The target is the TF-B3 domain-containing protein from Ceratodon purpureus.

Target sequence: MDEQDEQEVAEIEDVRQFYFTVNMLTRSRRTHLEIPEAFTDKTGWPTCEECALVTSSSDRRDWPVHFRFEDVGGGKRTARSVGHGWTVFLRDQNVKSGSLLILEVMDSRSLAVTICHPDSPRKHVVKTQEAALRRRSDGPVFTKTVRASHLRPGLAARLDLPTSYWREVGAERFRDTWFTLVGPLSAVRVKSAAYVTPTQTFCYLSRGWSDFVALNDFKLGDTLQFAAVGTAEFNVSLS

Starting minibinder, 79 residues: GLTIAEIFSLAESYLRHLDEILERTGDPARTIRLLSVVYRVLVDSIRRASDDSSAYEERLRRRFEPRLRRYRRADRAAR

The two are predicted to dock like this:
Amino acid sequence: MDEQDEQEVAEIEDVRQFYFTVNMLTRSRRTHLEIPEAFTDKTGWPTCEECALVTSSSDRRDWPVHFRFEDVGGGKRTARSVGHGWTVFLRDQNVKSGSLLILEVMDSRSLAVTICHPDSPRKHVVKTQEAALRRRSDGPVFTKTVRASHLRPGLAARLDLPTSYWREVGAERFRDTWFTLVGPLSAVRVKSAAYVTPTQTFCYLSRGWSDFVALNDFKLGDTLQFAAVGTAEFNVSLS
Amino acid sequence: GLTIAEIFSLAESYLRHLDEILERTGDPARTIRLLSVVYRVLVDSIRRASDDSSAYEERLRRRFEPRLRRYRRADRAAR
């Protein structure tokens, strides 16, 4: 494992010039799509007035969008969508206030669109994350103290569930299941495992665990309380 | 404009969607590039929201680094 790859921040900041973004925080952005002049200068896109938006969805559906070119002085032009193609795309993709759209050239007539939605209001309405977490729990709880191994990146870190806990709730709940761990700063999906050797049964959380610790800024020696919410979610708080 | 608290709330939402995109597409290399775009957008938002943004930028970086490492491991495993 290459520690330089695990610690390089510069690669996070290295972005390609063949994209633009639209944040959906204003109403004018919902009525039409404007192609930024800088994007057109760098890419030449769009090359014609009849184009399409394509998503990464498995359906591979195209959304036709018609653009009109407008002169803006200085020998430059802009492209703006007309008609209903953009608004149909936004509706069909359930684009919400706070959604971030990332648009990349796919070919001379198409933009590939990636959509990052805000979480549901119940998950990201952070009235106070701690109060919301505490009110939803009614099941058995367990605690774990953060160790140095939990702070390492990757799959080497895992969280073994206490024997008394998984015997009480049933080990089968942890067979190859995605759980949502809701911490004070971030919710992360973490995968469980349960398996049996001739001498032991193991139940643990692994894939995603070290990310959960890092994303919530838990420190060595912090004691975490886990409280189940329904079948596949834990509220996790500092005790 | 967005507050610092709202920016970090959006950061969590956007990171969750990148995880879902990776799982749906199986394309770690592209997901790493998208992570970089999201990071830049959020850094710009932090800089607009605060006169002294360096501590918030460092906190954002620390939240993104584990995701970057996870995606890079997926990228190596896909080879």

Nothing here has been measured at the bench: the structures and all effects on binding are computed predictions.

## Variant 1: Glu65→Gln

With Glu65→Gln, in the binder's third helix, predicted binding is essentially unchanged. The glutamate rests against target Val9, whereas the glutamine, in a shifted pose, only grazes target Asp5, Glu8 and Val9. Binder Arg16 gains a hydrogen bond to target His124, which may compensate. The starting sequence remains the working design.

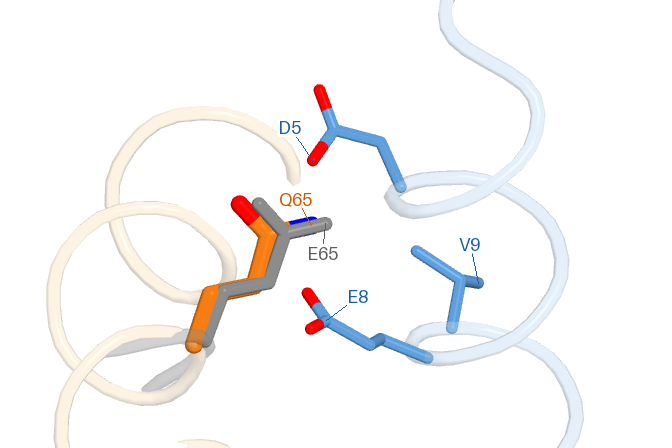
Glu65→Gln near target Asp5, Glu8 and Val9, with the old side chain gray, the new one orange and target residues blue. Each close-up shows one of several predicted models, with close polar atoms joined by dashes; the discussion ignores those that don't recur across predictions.

## Variant 2: Glu12→Trp

Glu12→Trp, in the first helix, leaves predicted binding about where it was. The glutamate has no lasting partner, and the tryptophan reaches target Pro121. However, the binder also moves, bringing its Glu65 near target Asp5 and Glu8, where repulsion could cancel the gain. The mutation is not kept.

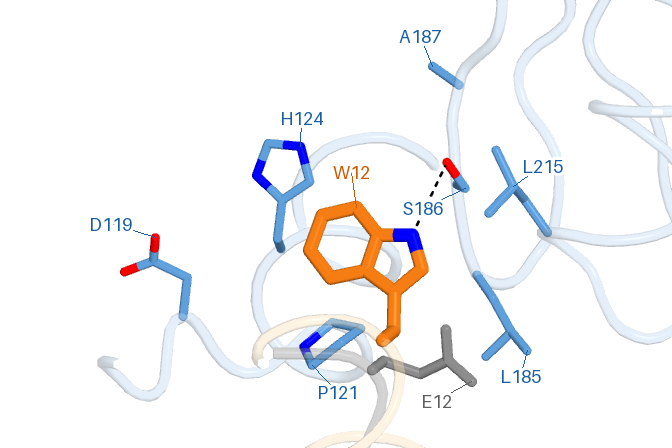
Glu12→Trp, with target residues including Asp119, Pro121 and His124.

## Variant 3: Arg76→Lys

The third-helix mutation Arg76→Lys is predicted to make little difference to binding and is set aside. Neither side chain engages the target steadily. A salt bridge appears between binder Arg72 and target Glu8 as the pose adjusts, without evident benefit.

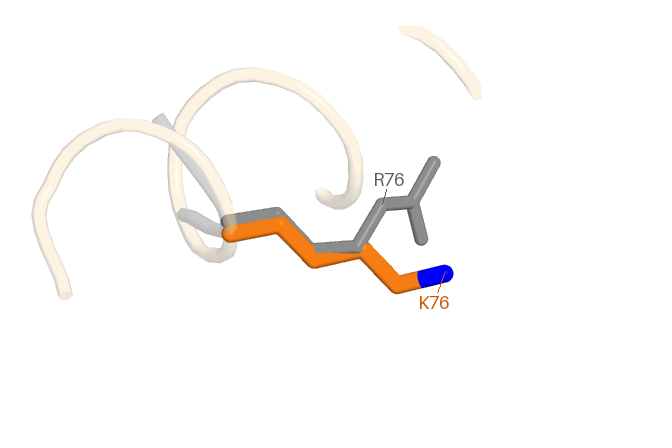
Arg76→Lys, with no target residue near enough to draw.

## Variant 4: Ser13→Arg

Ser13→Arg, in the first helix, is predicted to diminish binding sharply. The serine fits against target Pro118 and Asp119 and hydrogen-bonds to the latter's backbone. The variant cannot be placed reliably on the target, so crowding by the much longer arginine is only a plausible explanation. Serine stays.

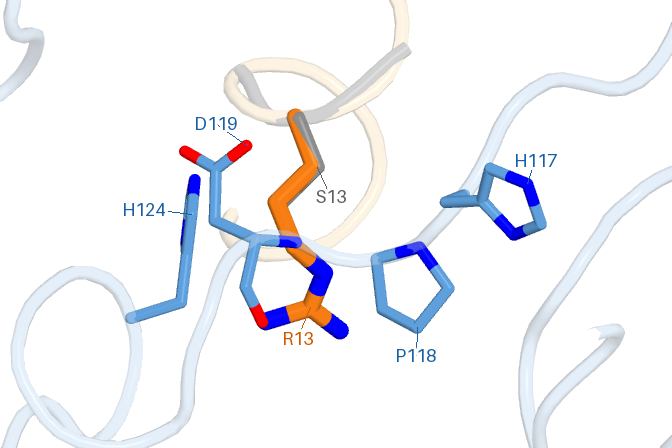
Ser13→Arg overlaid on the earlier pose, beside target His117, Pro118, Asp119 and His124.

## Variant 5: Arg30→Glu

The variant carrying Arg30→Glu, in the second helix, is expected to be a weaker binder. The arginine forms a salt bridge with target Glu104 and a hydrogen bond to target Thr114. No dependable pose emerges for the variant, but reversing the charge presumably turns attraction into repulsion. The working design keeps arginine.

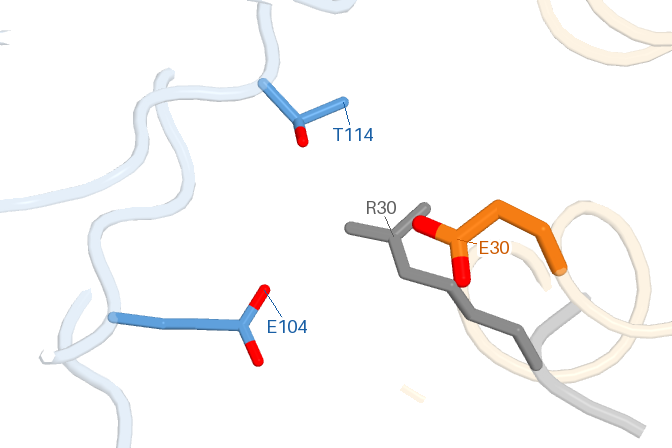
Arg30→Glu with target Glu104 and Thr114.

## Variant 6: Ser13→Asp

Predicted binding is reduced by Ser13→Asp. The aspartate preserves the serine's packing and its hydrogen bond to the target backbone, but sets a negative charge beside target Asp119. The altered pose also brings binder Glu65 near target Asp5. These like-charge pairs probably account for the loss, and the mutation is dropped.

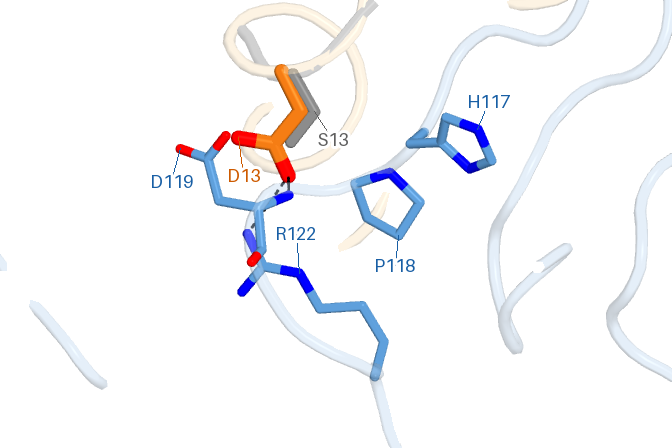
Ser13→Asp beside target His117, Pro118, Asp119 and Arg122.

## Variant 7: Ile21→Asn

Ile21→Asn, in the first helix, lowers predicted binding and is not retained. The isoleucine just brushes target Thr114, and after a change of pose the asparagine just brushes target Ser56. Such faint contacts do not explain the result; asparagine may simply support the helix less well.

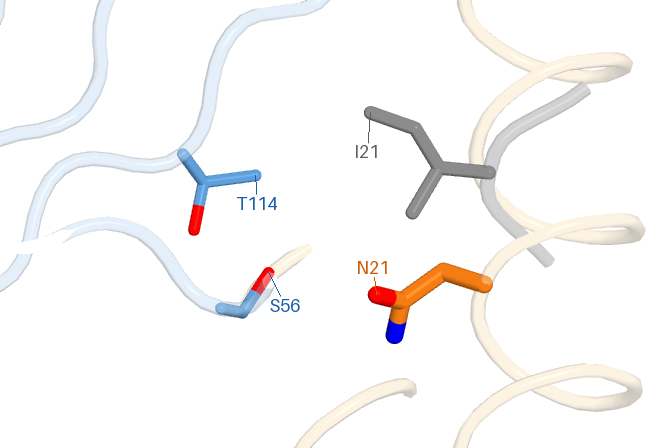
Ile21→Asn with target Ser56 and Thr114.

## Variant 8: Arg40→Leu and Pro66→Lys

Together, Arg40→Leu in the second helix and Pro66→Lys in the third are predicted to diminish binding. The long arginine lies against target Val15, while leucine finds no steady partner. Position 66 has none before or after. The lost packing is a possible cause, although the two effects cannot be separated. Neither mutation is kept.

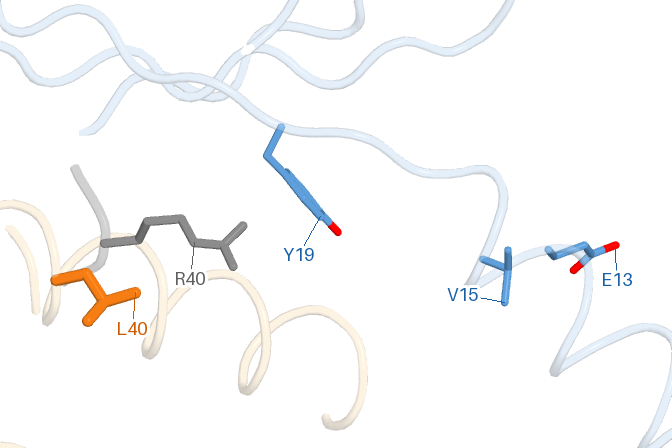
Arg40→Leu near target Glu13, Val15 and Tyr19.

## Variant 9: Ser45→Trp

Ser45→Trp, in the second helix, is predicted to boost binding. The serine makes no sustained contact, but as the binder resettles the tryptophan lies against target Asn23 and Leu25. Its broad indole ring probably covers surface that a short side chain cannot reach. This variant becomes the working design.

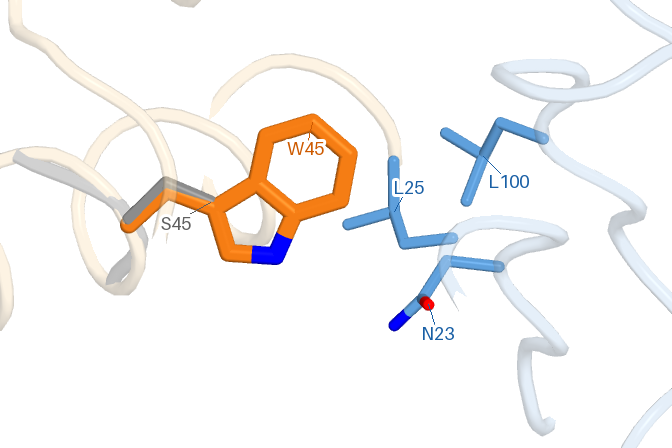
Ser45→Trp with target Asn23, Leu25 and Leu100.

## Variant 10: Tyr14→Asn

With Tyr14→Asn, in the first helix, predicted binding holds roughly level. The tyrosine hydrogen-bonds to the backbone of target Gly98 and leans on target Leu100, Cys116 and His117. Asparagine keeps that bond, adds another to the Leu100 backbone, and touches target Pro118 in place of His117. Elsewhere, gains and losses appear to balance: binder Leu10 meets target Gly98, for example, while binder Arg30 loses its bond to target Thr114. Tyrosine stays.

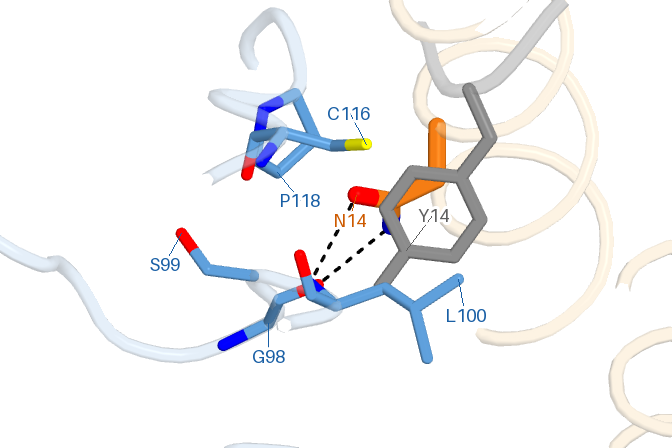
Tyr14→Asn among target Gly98, Ser99, Leu100, Cys116 and Pro118.

## Variant 11: Arg33→Lys and Val41→His

Combining Arg33→Lys and Val41→His, both in the second helix, is expected to give a much weaker binder. Unlike the unengaged arginine, the lysine forms a salt bridge with target Glu104. The valine sits against target Thr21 and Leu100, while histidine hydrogen-bonds to Thr21 and contacts target Asn23 and Leu100.

These apparent gains do not explain the decline. A larger, polar ring may be costly to bury in the valine's place, but neither mutation is tested alone. Both are discarded.

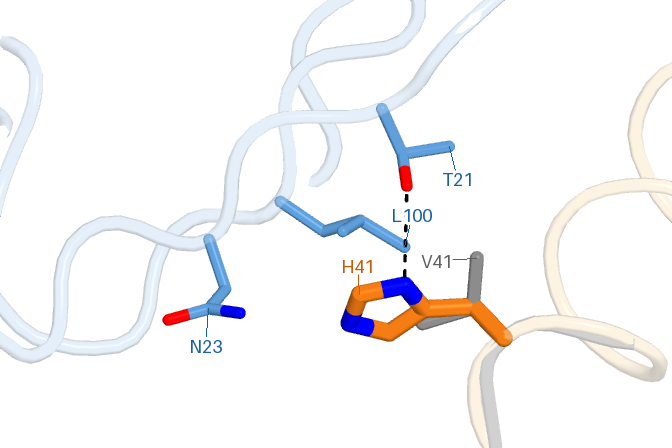
Val41→His with target Thr21, Asn23 and Leu100.

## Variant 12: Tyr14→Phe and Arg59→Gln

When Tyr14→Phe is paired with Arg59→Gln in the third helix, predicted binding is reduced. Phenylalanine retains the ring's packing but lacks the hydroxyl, and the bond to the target Gly98 backbone disappears. The glutamine bonds to target Ser186 and the backbone of target Ala187, where arginine had no stable contact. Since asparagine at position 14 keeps the Gly98 bond and is tolerated, its loss is a reasonable, unproven suspect. The pair is not adopted.

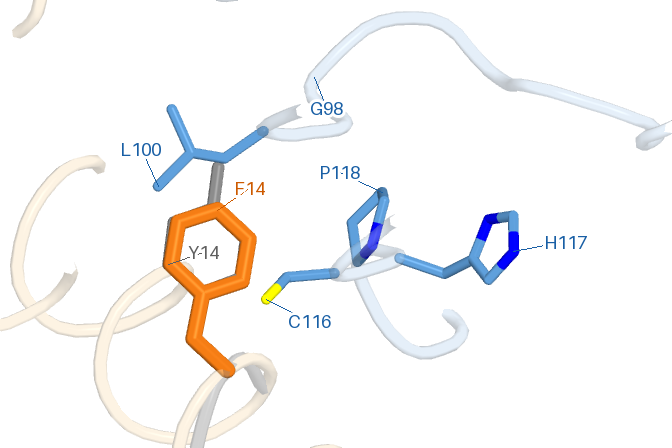
Tyr14→Phe among target Gly98, Leu100, Cys116, His117 and Pro118.

## Variant 13: Ser13→Ile

A weaker binder is expected from Ser13→Ile. Isoleucine still touches target Pro118 and Asp119, but the backbone hydrogen bond is gone, and new packing between binder His17 and target Pro121 does not make up the difference. With the arginine and aspartate results, this suggests a preference for a small, neutral, polar side chain. Serine is retained.

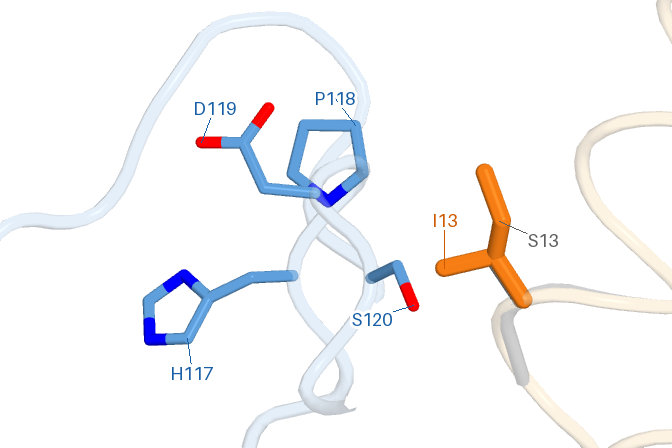
Ser13→Ile beside target His117, Pro118, Asp119 and Ser120.

## Variant 14: Leu18→Ile and Arg30→Asn

Leu18→Ile in the first helix, made with Arg30→Asn, is predicted to diminish binding. Either residue at position 18 only skims target Cys116. The short, neutral asparagine gives up the arginine's links to target Glu104 and Thr114, and binder Leu34 leaves target Ile102, although binder Arg63 reaches target Asp217. The result is consistent with Arg30→Glu, without ruling out a cost at position 18. Neither mutation is carried forward.

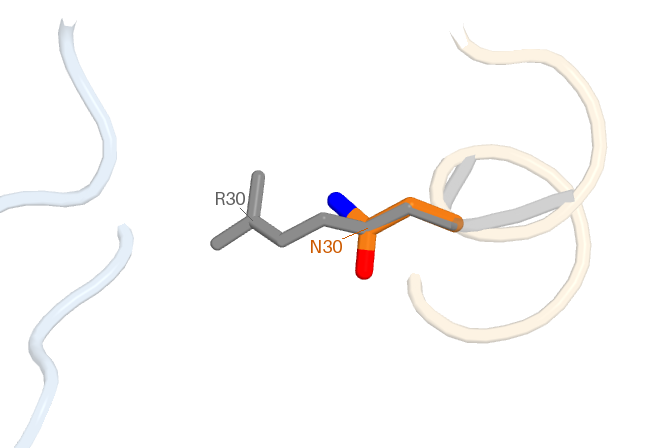
Arg30→Asn, with no target residue within drawing range.

## Variant 15: Arg33→Phe

Predicted binding is improved by Arg33→Phe. In the working design the arginine has no steady contact, whereas phenylalanine nestles against target Arg16, Tyr19 and Glu104. An uncharged ring plausibly suits this patch of aromatic surface and mixed charges. The accompanying shift brings binder Ser36 onto target Ile12 and binder Tyr39 onto target Val9, though it also puts binder Arg30 near target Arg16 and ends the packing of binder His17 against target His117. Phe33 joins Trp45 in the working design.

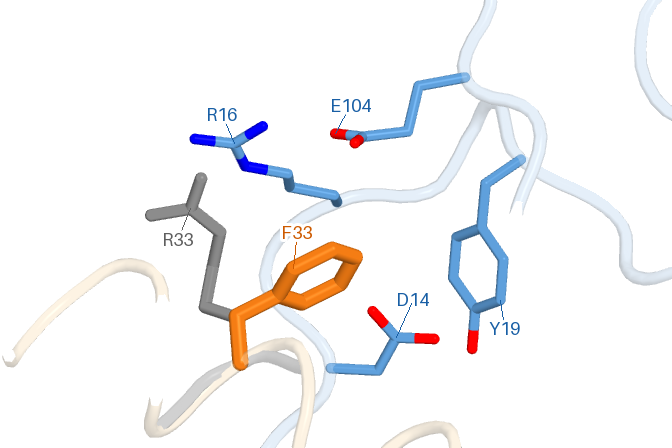
Arg33→Phe with target Asp14, Arg16, Tyr19 and Glu104.

## Variant 16: Leu10→Ile and Leu18→Ser

With the first-helix pair Leu10→Ile and Leu18→Ser, predicted binding is greatly reduced. Position 10 stays against target Pro118, and position 18 loses only a glancing contact with target Cys116. Nearby, however, binder Tyr14 and His17 lose their hydrogen bonds to the backbones of target Gly98 and Ile115, respectively. One or both leucines may help seat the helix, and both are retained.

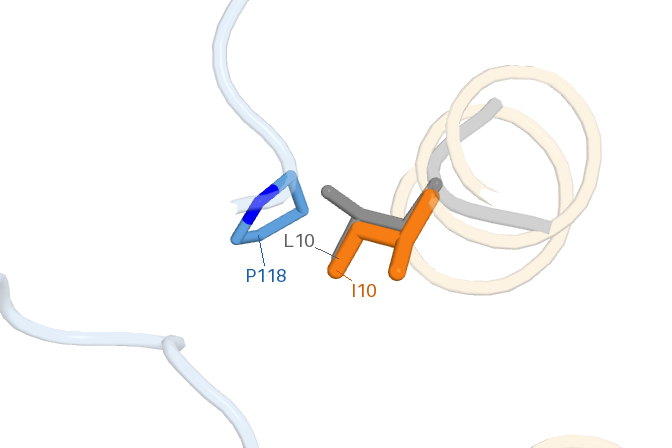
Leu10→Ile beside target Pro118.

## Variant 17: His17→Ser and Pro66→Tyr

His17→Ser in the first helix, together with Pro66→Tyr in the third, is expected to yield a stronger binder. Like the histidine, serine touches target Cys116, but it bonds to the backbone of target His117 instead of Ile115. The tyrosine grazes target Leu215, where proline had no steady partner.

Elsewhere, binder Val38 meets target Leu100, binder Glu65 bonds to the backbone of target Val9, and binder Arg72 trades target Gln4 for Gln7. Replacing a proline may regularize the third helix, but neither mutation can be credited alone. Both are kept.

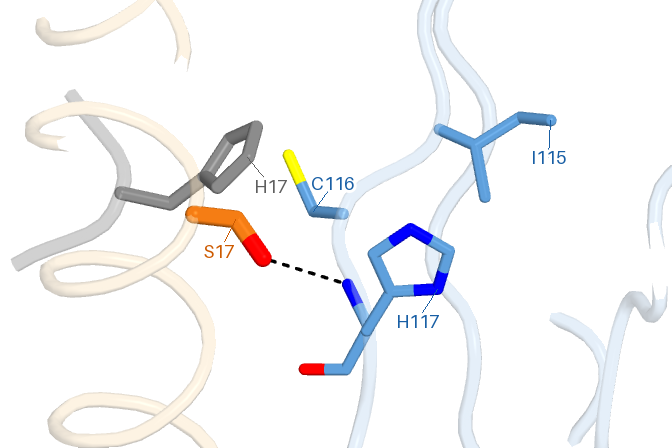
His17→Ser with target Ile115, Cys116 and His117.

## What the target favors

The best design overall carries His17→Ser, Arg33→Phe, Ser45→Trp and Pro66→Tyr. Its predicted binding is greatly improved over the start, and its interface is modelled with confidence.

Final sequence: GLTIAEIFSLAESYLRSLDEILERTGDPARTIFLLSVVYRVLVDWIRRASDDSSAYEERLRRRFEYRLRRYRRADRAAR

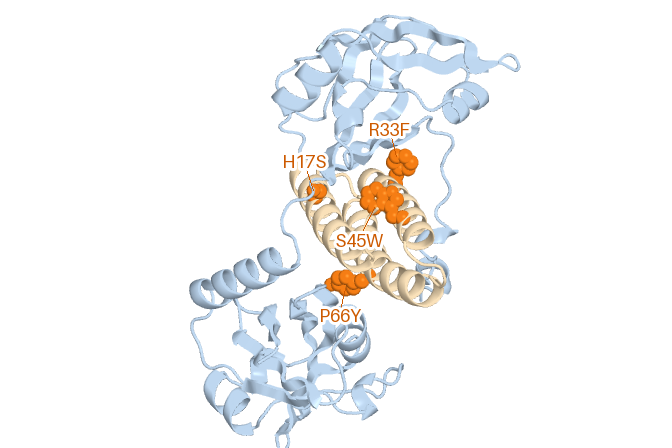
The whole final complex, with the target pale blue, the binder pale orange and the side chains that differ from the start as orange spheres.

The predictions favor a largely nonpolar second helix laid across the target's strands. Binder Leu34, Val37, Val38 and Val41 together cover target Tyr19, Thr21, Leu100, Ile102 and Thr114. Aromatic residues at either end each improve predicted binding: Phe33, which ends up against target Tyr19, and Trp45, against target Asn23 and Leu25. Binder position 30 appears to need a long, positive side chain to reach target Glu104 and Thr114.

On the first helix, the favored residues combine close packing with the ability to hydrogen-bond to the target backbone. Tyrosine and asparagine both serve at position 14, opposite target Gly98. Serine fares best of the residues tried at position 13, although in the final complex it keeps only its contact with target Pro118. Ser17 is supported only in combination with Tyr66, on a third helix whose Phe64, Glu65 and Leu68 gather around target Val9.

The predictions disfavor bulk or charge at binder position 13, an acid at 30 and asparagine at 21. Paired mutations also suggest, less firmly, avoiding histidine at 41 and preserving the Tyr14 hydroxyl, Arg40 and the leucines at 10 and 18.